# Minibinder substitutions against a Streptomyces DUF4232 protein

The target is a DUF4232 domain-containing protein from an unclassified Streptomyces.

Target sequence: MSWPKRARKGKPTDRSRIRTHAGRVLAAAAVTAPVVMATPAAAAPPPPCLTSDLALSWAPGGTAVSGGRDPGTQQTAVVTLRNLERFSCMLDGFPKVTLAQGATTETLTDQRSATHTAVTLEPGKAARFTLTFLAAQSGDDGVIEPVTAIVTPPNNTASKNLRWRWGPVTEQESATRPGNFVGPVHN

Starting minibinder: DIIIDITGKTKSGLYTISKVSYEKAELFEEGEVYKDKNGDPYAYLFSEEQLDNVTLYFYKLTPEEQ

Here is the predicted structure of the unmutated complex.
Amino acid sequence: MSWPKRARKGKPTDRSRIRTHAGRVLAAAAVTAPVVMATPAAAAPPPPCLTSDLALSWAPGGTAVSGGRDPGTQQTAVVTLRNLERFSCMLDGFPKVTLAQGATTETLTDQRSATHTAVTLEPGKAARFTLTFLAAQSGDDGVIEPVTAIVTPPNNTASKNLRWRWGPVTEQESATRPGNFVGPVHN
Amino acid sequence: DIIIDITGKTKSGLYTISKVSYEKAELFEEGEVYKDKNGDPYAYLFSEEQLDNVTLYFYKLTPEEQ
Repeated sequence: MSWPKRARKGKPTDRSRIRTHAGRVLAAAAVTAPVVMATPAAAAPPPPCLTSDLALSWAPGGTAVSGGRDPGTQQTAVVTLRNLERFSCMLDGFPKVTLAQGATTETLTDQRSATHTAVTLEPGKAARFTLTFLAAQSGDDGVIEPVTAIVTPPNNTASKNLRWRWGPVTEQESATRPGNFVGPVHN
Repeated sequence: DIIIDITGKTKSGLYTISKVSYEKAELFEEGEVYKDKNGDPYAYLFSEEQLDNVTLYFYKLTPEEQ
């Protein structure tokens, strides 16, 4: 399997007008003889995506801003997971996300209200998930100022680190309301 | 003009620049073509963020694709 010959993600006019409308069937001949139909072997499901084969990055689309915003509110940040392998792999469910400031940690709770299905990532394709967190003010009691987001993809034990850049977070143990969640992986 | 210095290659045939500062990585735009010191063209595809640095992933263009 090879990568695209032209990296035209930024090309605004990738409109192939040559979507040939297949208005005719090349062979519509009826076969009247009985044919033993070989049932194709069912393809094995793709293996789980391994942490080492996923490129992680922060993505646009969240509400969070660099350095933090709006203490006392919930904010969101989006993570992209991109398949670096030459074969398809699968992600199903919730990553584990732990925010760390040295030895102080905040592990996000799975947002179980969100529905999800297994995601198959073809080579070079990406999935996403959203973090939700309670924004806080630096120096307040019960606040973590994370340096690292430690991400373990679904069905993995290995993790990768992202630099946390979204500002202070209220530790859930100290909060008056639920607000620190990790959503499921989706397309 | 940004002149790139390819530092690695993945098993799947992509080319990489590792240990790029976040500030420098922001200068790259997905889908744009960058050349190395020999004039060989590479299309920037995507990045991977780590704690203190970024890895940039490229596809090397063939002469036909130029």

All structures and effects on binding are computed with a model, not measured.

## The binder's fourth strand and adjoining loop

Trial 1 makes the substitutions Glu48Asp and Glu49Asp. Binder Glu48 touches target Ala55 and pairs with Lys160, while binder Glu49 contacts target Leu56, Ser57, Trp58 and Arg165. Once both are introduced, the binder is predicted to bind more tightly, and this becomes the working design. In a shifted pose, Asp48 keeps the salt bridge and adds a hydrogen bond to the target's Leu56 backbone, while Asp49 loses target Trp58 and Arg165. The shorter acid may fit position 48 better, although neither substitution is tested alone.

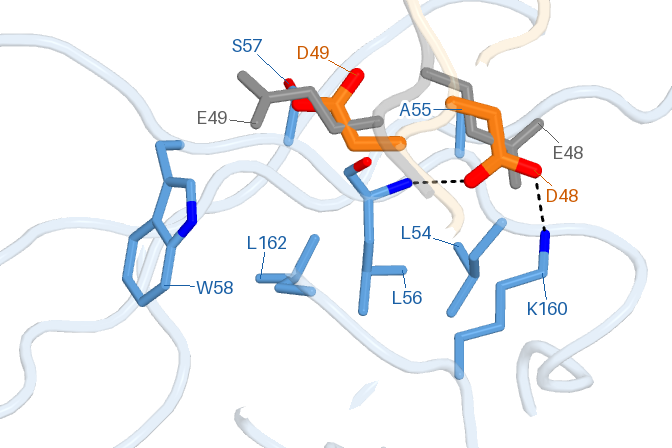
Glu48Asp and Glu49Asp near target Ala55, Leu56 and Lys160, with old side chains gray, new ones orange and target residues blue. These views use one predicted model apiece and draw its polar contacts as dashes; the description keeps to bonds found in a majority of the models.

Trial 2 combines Lys11Glu, Asp49Glu and Leu51Ile. The original residues touch target Arg86, Leu56 and Ser57, and Thr148, Asn161 and Arg163, respectively. Swapping in all three is expected to leave binding about equal, and the working design stands. Glu11 forms a salt bridge with target Arg86, but binder Tyr22 loses target Arg165, so gains and losses may cancel.

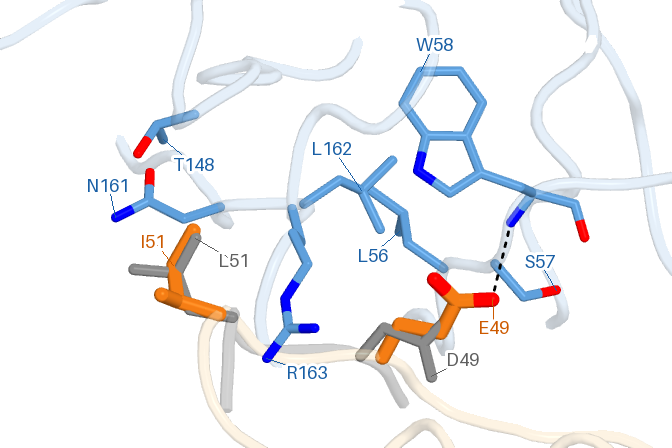
Asp49Glu and Leu51Ile near target Leu56, Trp58 and Arg163.

## The surface around target Arg82 and Leu84

Trial 3 introduces Tyr22Met, Phe46Val and Tyr57Leu. Binder Tyr22 hydrogen-bonds to target Arg165, Phe46 lies against target Ala55, Arg82 and Leu84, and binder Tyr57 also meets that leucine. As far as predicted binding goes, the set is detrimental and is dropped. The pose shifts, Met22 only grazes target Arg165, and Val46 retains just target Arg82, while Leu57 keeps its contact. Valine probably covers too little of the patch.

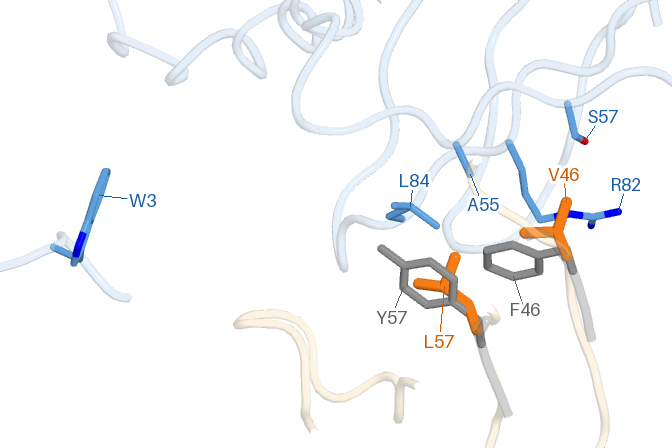
Phe46Val and Tyr57Leu near target Ala55, Arg82 and Leu84.

Trial 4 tests Ser47Arg, Asp49Glu and Tyr59His. Binder Ser47 skims target Ala55 to Ser57, Asp49 shares a backbone hydrogen bond with target Leu56, and binder Tyr59 has no stable partner. The combination counts as a predicted gain and is carried forward. The pose shifts and binder Leu51 gains a backbone hydrogen bond to target Arg163. The substituted positions keep essentially the same contacts, which leaves the gain unexplained.

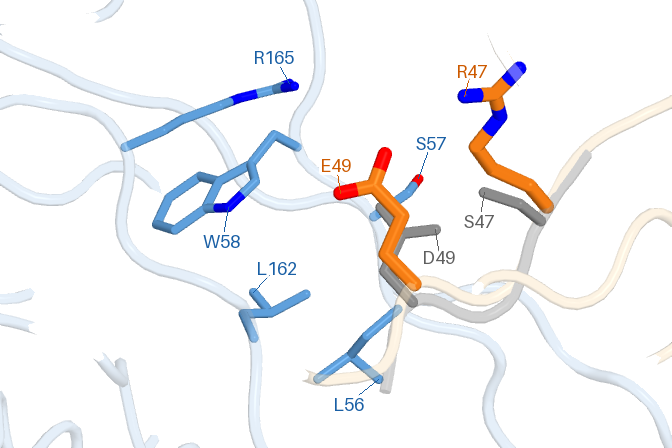
Asp49Glu and Ser47Arg near target Leu56, Ser57 and Arg165.

Trial 5 applies Ser12Ala, Phe46Arg and Glu49Ile. Binder Ser12 hydrogen-bonds to the target's Leu84 backbone, Phe46 covers its patch, and Glu49 pairs with target Leu56. Against the working design, the variant's computed binding is far worse, and it is discarded. The binder docks differently, with Arg46 bridging to target Asp53 and Glu85 and positions 12 and 49 disengaged. The new salt bridges apparently cannot replace the lost contacts.

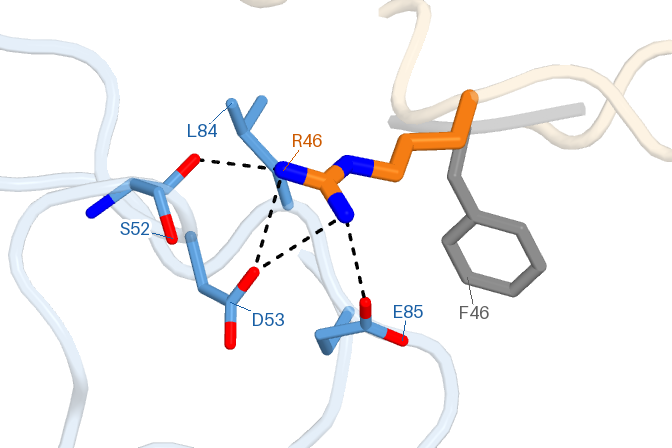
Phe46Arg near target Asp53, Leu84 and Glu85, with the old binder laid onto the new pose.

Trial 6 comprises Ser12Val, Phe46Asp and Asp48Leu. Binder Ser12 and Phe46 meet target Leu84, and binder Asp48 holds target Leu56 and Lys160. Following these substitutions, the modelled complex shows severely impaired binding, and they are rejected. No reliable pose emerges. Placing charge on a hydrophobic patch while removing it beside a lysine plausibly mismatches both sites.

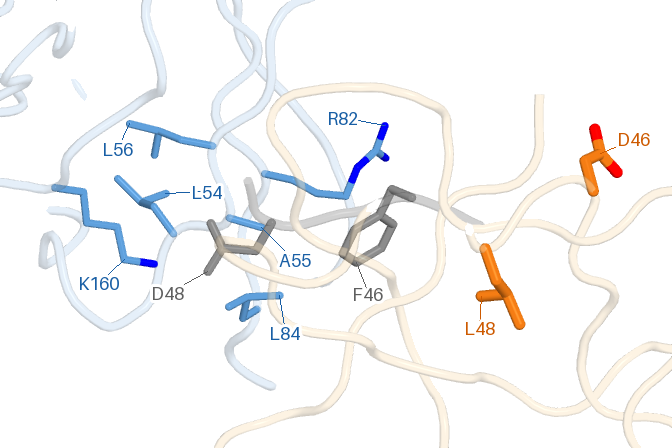
Asp48Leu and Phe46Asp near target Arg82, Leu84 and Lys160, with the variant laid onto the earlier pose.

Trial 7 pairs Phe46Glu, at the patch on target Ala55, Arg82 and Leu84, with Arg47Gln, where the arginine only brushes the target. Once they are introduced, the binder is predicted to be much weaker, so neither is kept. Glu46 forms a salt bridge with target Arg82 but leaves Leu84, and the shifted pose separates binder Glu49 from target Leu56. This suggests that nonpolar coverage matters more here than matching the arginine's charge.

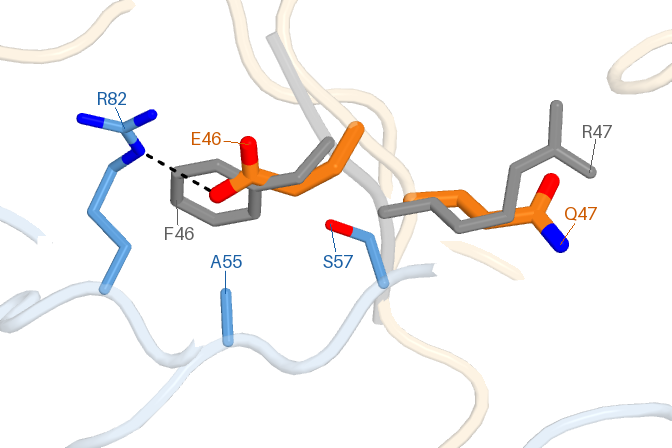
Phe46Glu and Arg47Gln near target Ala55, Ser57 and Arg82, with the old binder laid onto the new pose.

## The strand edge around target Leu56

Trial 8 makes Arg47Tyr, Glu49Ser and Asp52Glu. Binder Arg47 and Asp52 make only glancing contacts, while Glu49 sits against target Leu56 and Ser57. Swapping these in is expected to leave a far weaker binder, and the working design stands. Tyr47 hydrogen-bonds to the target's Trp58 backbone and Ser49 keeps the backbone pairing, but binder Leu51 loses its bond to target Arg163. Removing an acid near the target's arginines may also contribute.

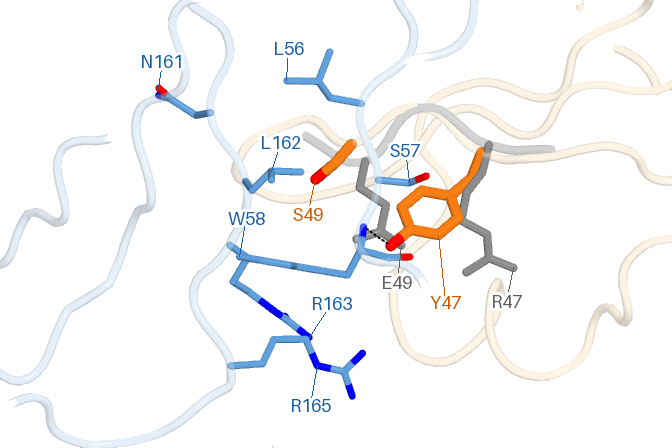
Glu49Ser and Arg47Tyr near target Leu56, Trp58 and Arg163.

Trial 9 tests Pro41Val and Gln50Asn. Binder Pro41 has no lasting target contact, and Gln50 skims target Asn161 and Arg163. For predicted binding, the pair is roughly neutral and is not adopted. Val41 makes no steady contact either, and Asn50 just grazes target Lys160 and Asn161, consistent with peripheral roles.

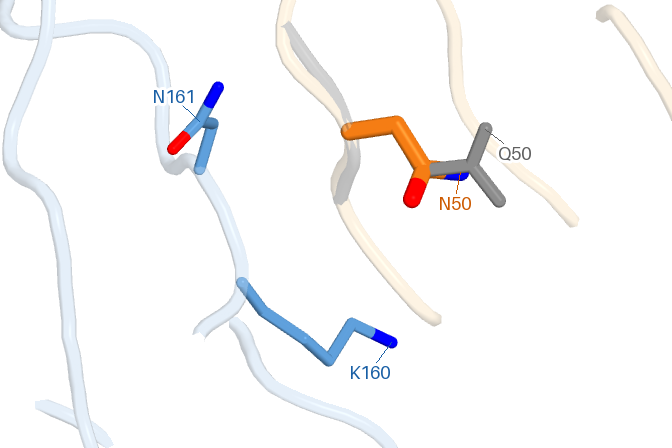
Gln50Asn near target Lys160 and Asn161, with the old binder laid onto the new pose.

Trial 10 combines Tyr22Phe, Arg47Val and Glu49Arg. Binder Tyr22 rests on target Arg163, while Arg47 and Glu49 border target Leu56 and Ser57. The set amounts to a large predicted loss and is dropped. The model cannot place the binder with confidence. Repulsion between Arg49 and target Arg163 and Arg165 is one possible cause.

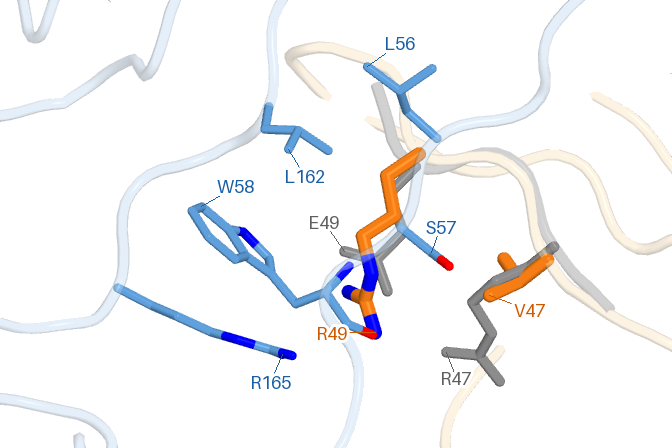
Glu49Arg and Arg47Val near target Leu56, Ser57 and Arg165, with the variant laid onto the earlier pose.

Trial 11 introduces Asp48Ser, Glu49Ile and Leu51Phe, at binder residues that hold target Lys160, Leu56 and Arg163, respectively. Compared with the working design, the variant is computed to bind far worse and is discarded. Its pose is uncertain. Losing both acids beside a basic surface is a likely factor, and the bulkier Phe51 may add crowding.

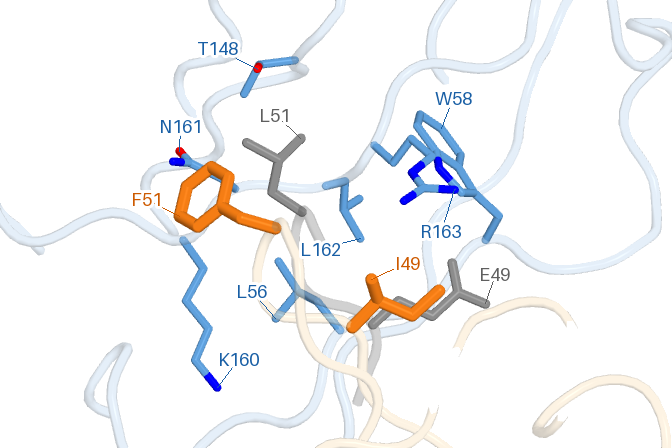
Glu49Ile and Leu51Phe near target Leu56, Asn161 and Arg163, with the variant laid onto the earlier pose.

Trial 12 applies Glu49Lys, beside target Leu56 and Ser57, and Tyr57Trp, where the tyrosine touches target Leu84. Following the pair, predicted binding is greatly impaired, and the working design is retained. No dependable pose results. The charge reversal resembles that in trial 10, although the larger ring of Trp57 could share responsibility.

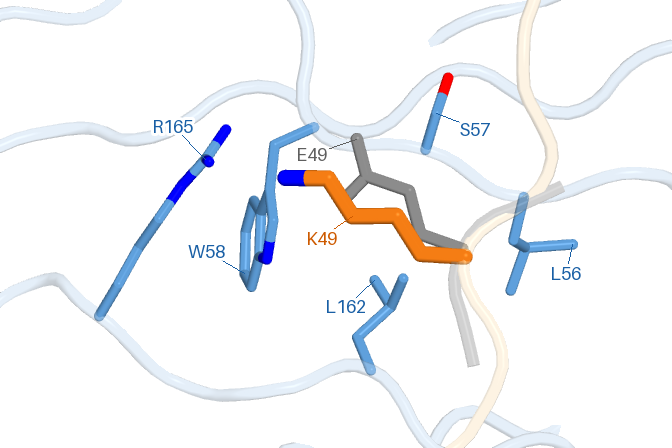
Glu49Lys near target Leu56, Ser57 and Arg165, with the variant laid onto the earlier pose.

## The flanking loops and central strands

Trial 13 comprises Ile4Val, Ser18Ala and Tyr57Leu. Of the original residues, only binder Tyr57 steadily touches the target, at Leu84. Once all three are introduced, the binder is predicted to bind more tightly and becomes the working design. Leu57 keeps that contact, binder Tyr15 joins it, and binder Leu14 reaches target Arg86. The smaller side chain may let the neighbouring loop settle closer, though Val4 and Ala18 could act indirectly. Tyr57Leu also appears in trial 3, suggesting that the loss there comes from its companions.

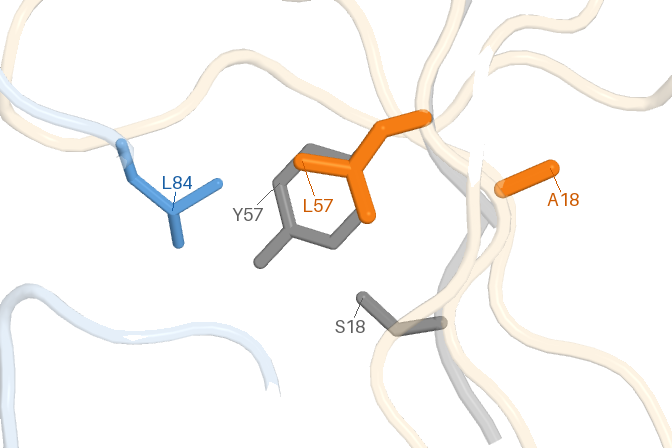
Tyr57Leu and Ser18Ala with target Leu84, with the old binder laid onto the new pose.

Trial 14 makes Leu14Phe, Tyr22Pro and Glu49Leu, at binder residues touching target Arg86, Arg163 and Leu56, respectively. Swapping them in is expected to weaken binding, and they are not kept. Phe14 adds contact with target Pro123 and Leu49 with target Leu162, but Pro22 loses target Arg163. Proline in a helix and the missing acid probably outweigh the extra packing.

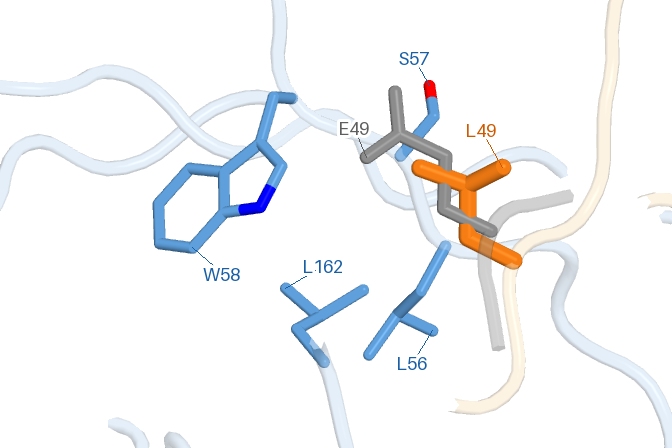
Glu49Leu near target Leu56, Ser57 and Leu162.

Trial 15 tests Phe46Asn, Glu49Arg and Leu51Ile. Binder Phe46 covers target Arg82 and Leu84, Glu49 pairs with target Leu56, and Leu51 meets target Val147 and Arg163. For predicted binding, the set is strongly detrimental and is rejected. In a different pose, Asn46 hardly reaches target Leu84 and the other two disengage. Because trial 2 tolerates Ile51, positions 46 and 49 are the likelier causes.

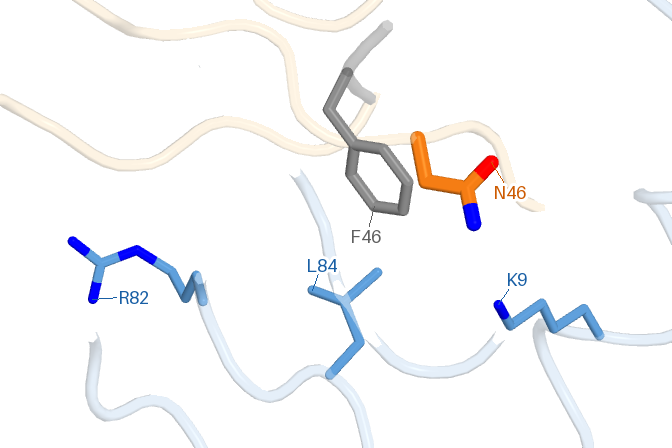
Phe46Asn near target Arg82 and Leu84.

Trial 16 combines Tyr15Arg, Leu45Val and Asp48Ala. Binder Tyr15 touches target Leu84, Leu45 has no stable partner, and Asp48 engages target Ala55, Leu56 and Lys160. The result is a large predicted loss, and the working design stands. Ala48 retains only target Ala55, and in the shifted pose neither Arg15 nor binder Leu57 holds target Leu84. Both the polar anchor and the hydrophobic cluster appear weakened.

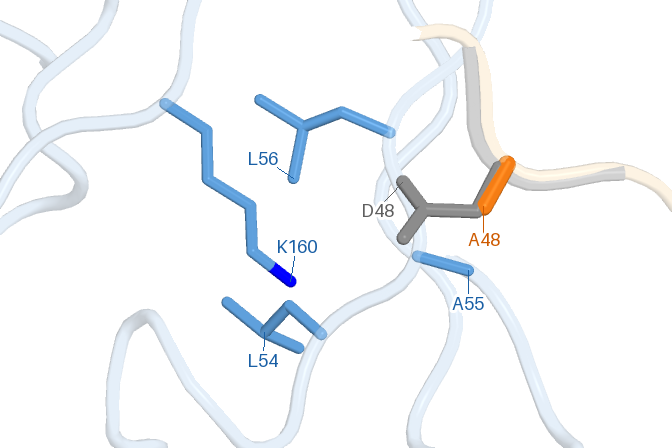
Asp48Ala near target Ala55, Leu56 and Lys160.

Trial 17 introduces Asp48Ser, Glu49Arg and Gln66Phe. The two binder acids engage target Leu56, Ser57 and Lys160, while the terminal Gln66 makes no steady contact. Against the working design, computed binding is judged far worse, and the variant is dropped. No convincing pose is found, probably because a negative segment turns positive opposite a basic surface.

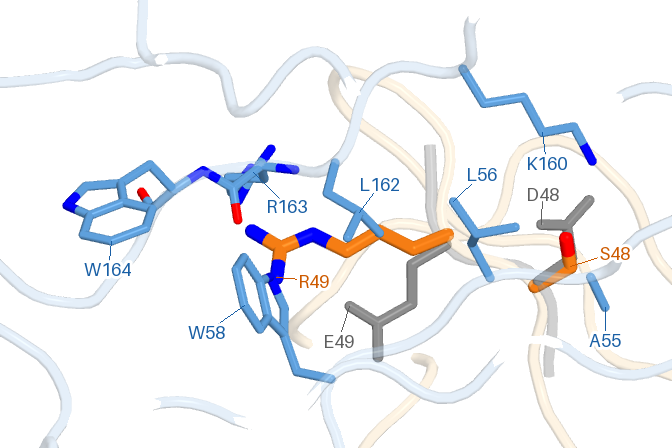
Glu49Arg and Asp48Ser near target Leu56, Lys160 and Arg163, with the variant laid onto the earlier pose.

## The interface as a whole

The best design comes from trial 13 and carries Ile4Val, Ser18Ala, Ser47Arg, Glu48Asp, Tyr57Leu and Tyr59His, with position 49 restored to glutamate. It is predicted to bind far better than the starting design, through a confidently modelled interface.

Final minibinder: DIIVDITGKTKSGLYTIAKVSYEKAELFEEGEVYKDKNGDPYAYLFRDEQLDNVTLLFHKLTPEEQ

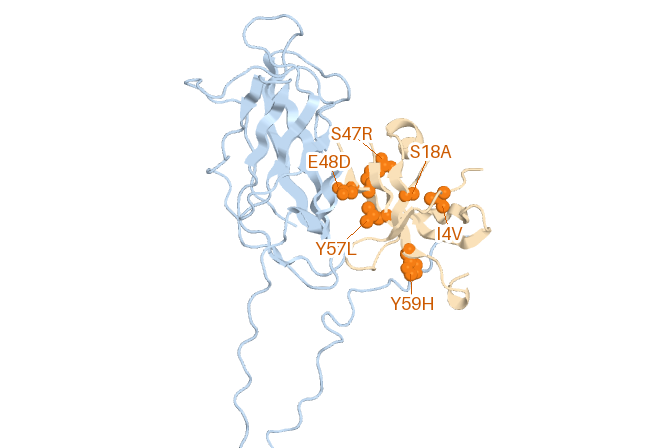
The final complex, with the target pale blue, the binder pale orange and side chains that differ from the start as orange spheres.

The predictions favor two acids on the binder's fourth strand: Asp48, which holds target Lys160 and the Leu56 backbone, and glutamate or aspartate at 49, whose backbone pairs with target Leu56. They also favor Phe46 over target Arg82 and Leu84, with binder Tyr15 and Leu57 completing the hydrophobic cluster. Binder Ser12 supplies a hydrogen bond to the target's Leu84 backbone, while binder Tyr22 and an aliphatic residue at 51 meet target Arg163.

Every variant that replaces Phe46 or removes either acid is predicted to bind worse, although each carries other substitutions too. The predictions therefore argue against small, polar or charged residues at 46, even when they add salt bridges, and against uncharged or basic residues at 48 and 49.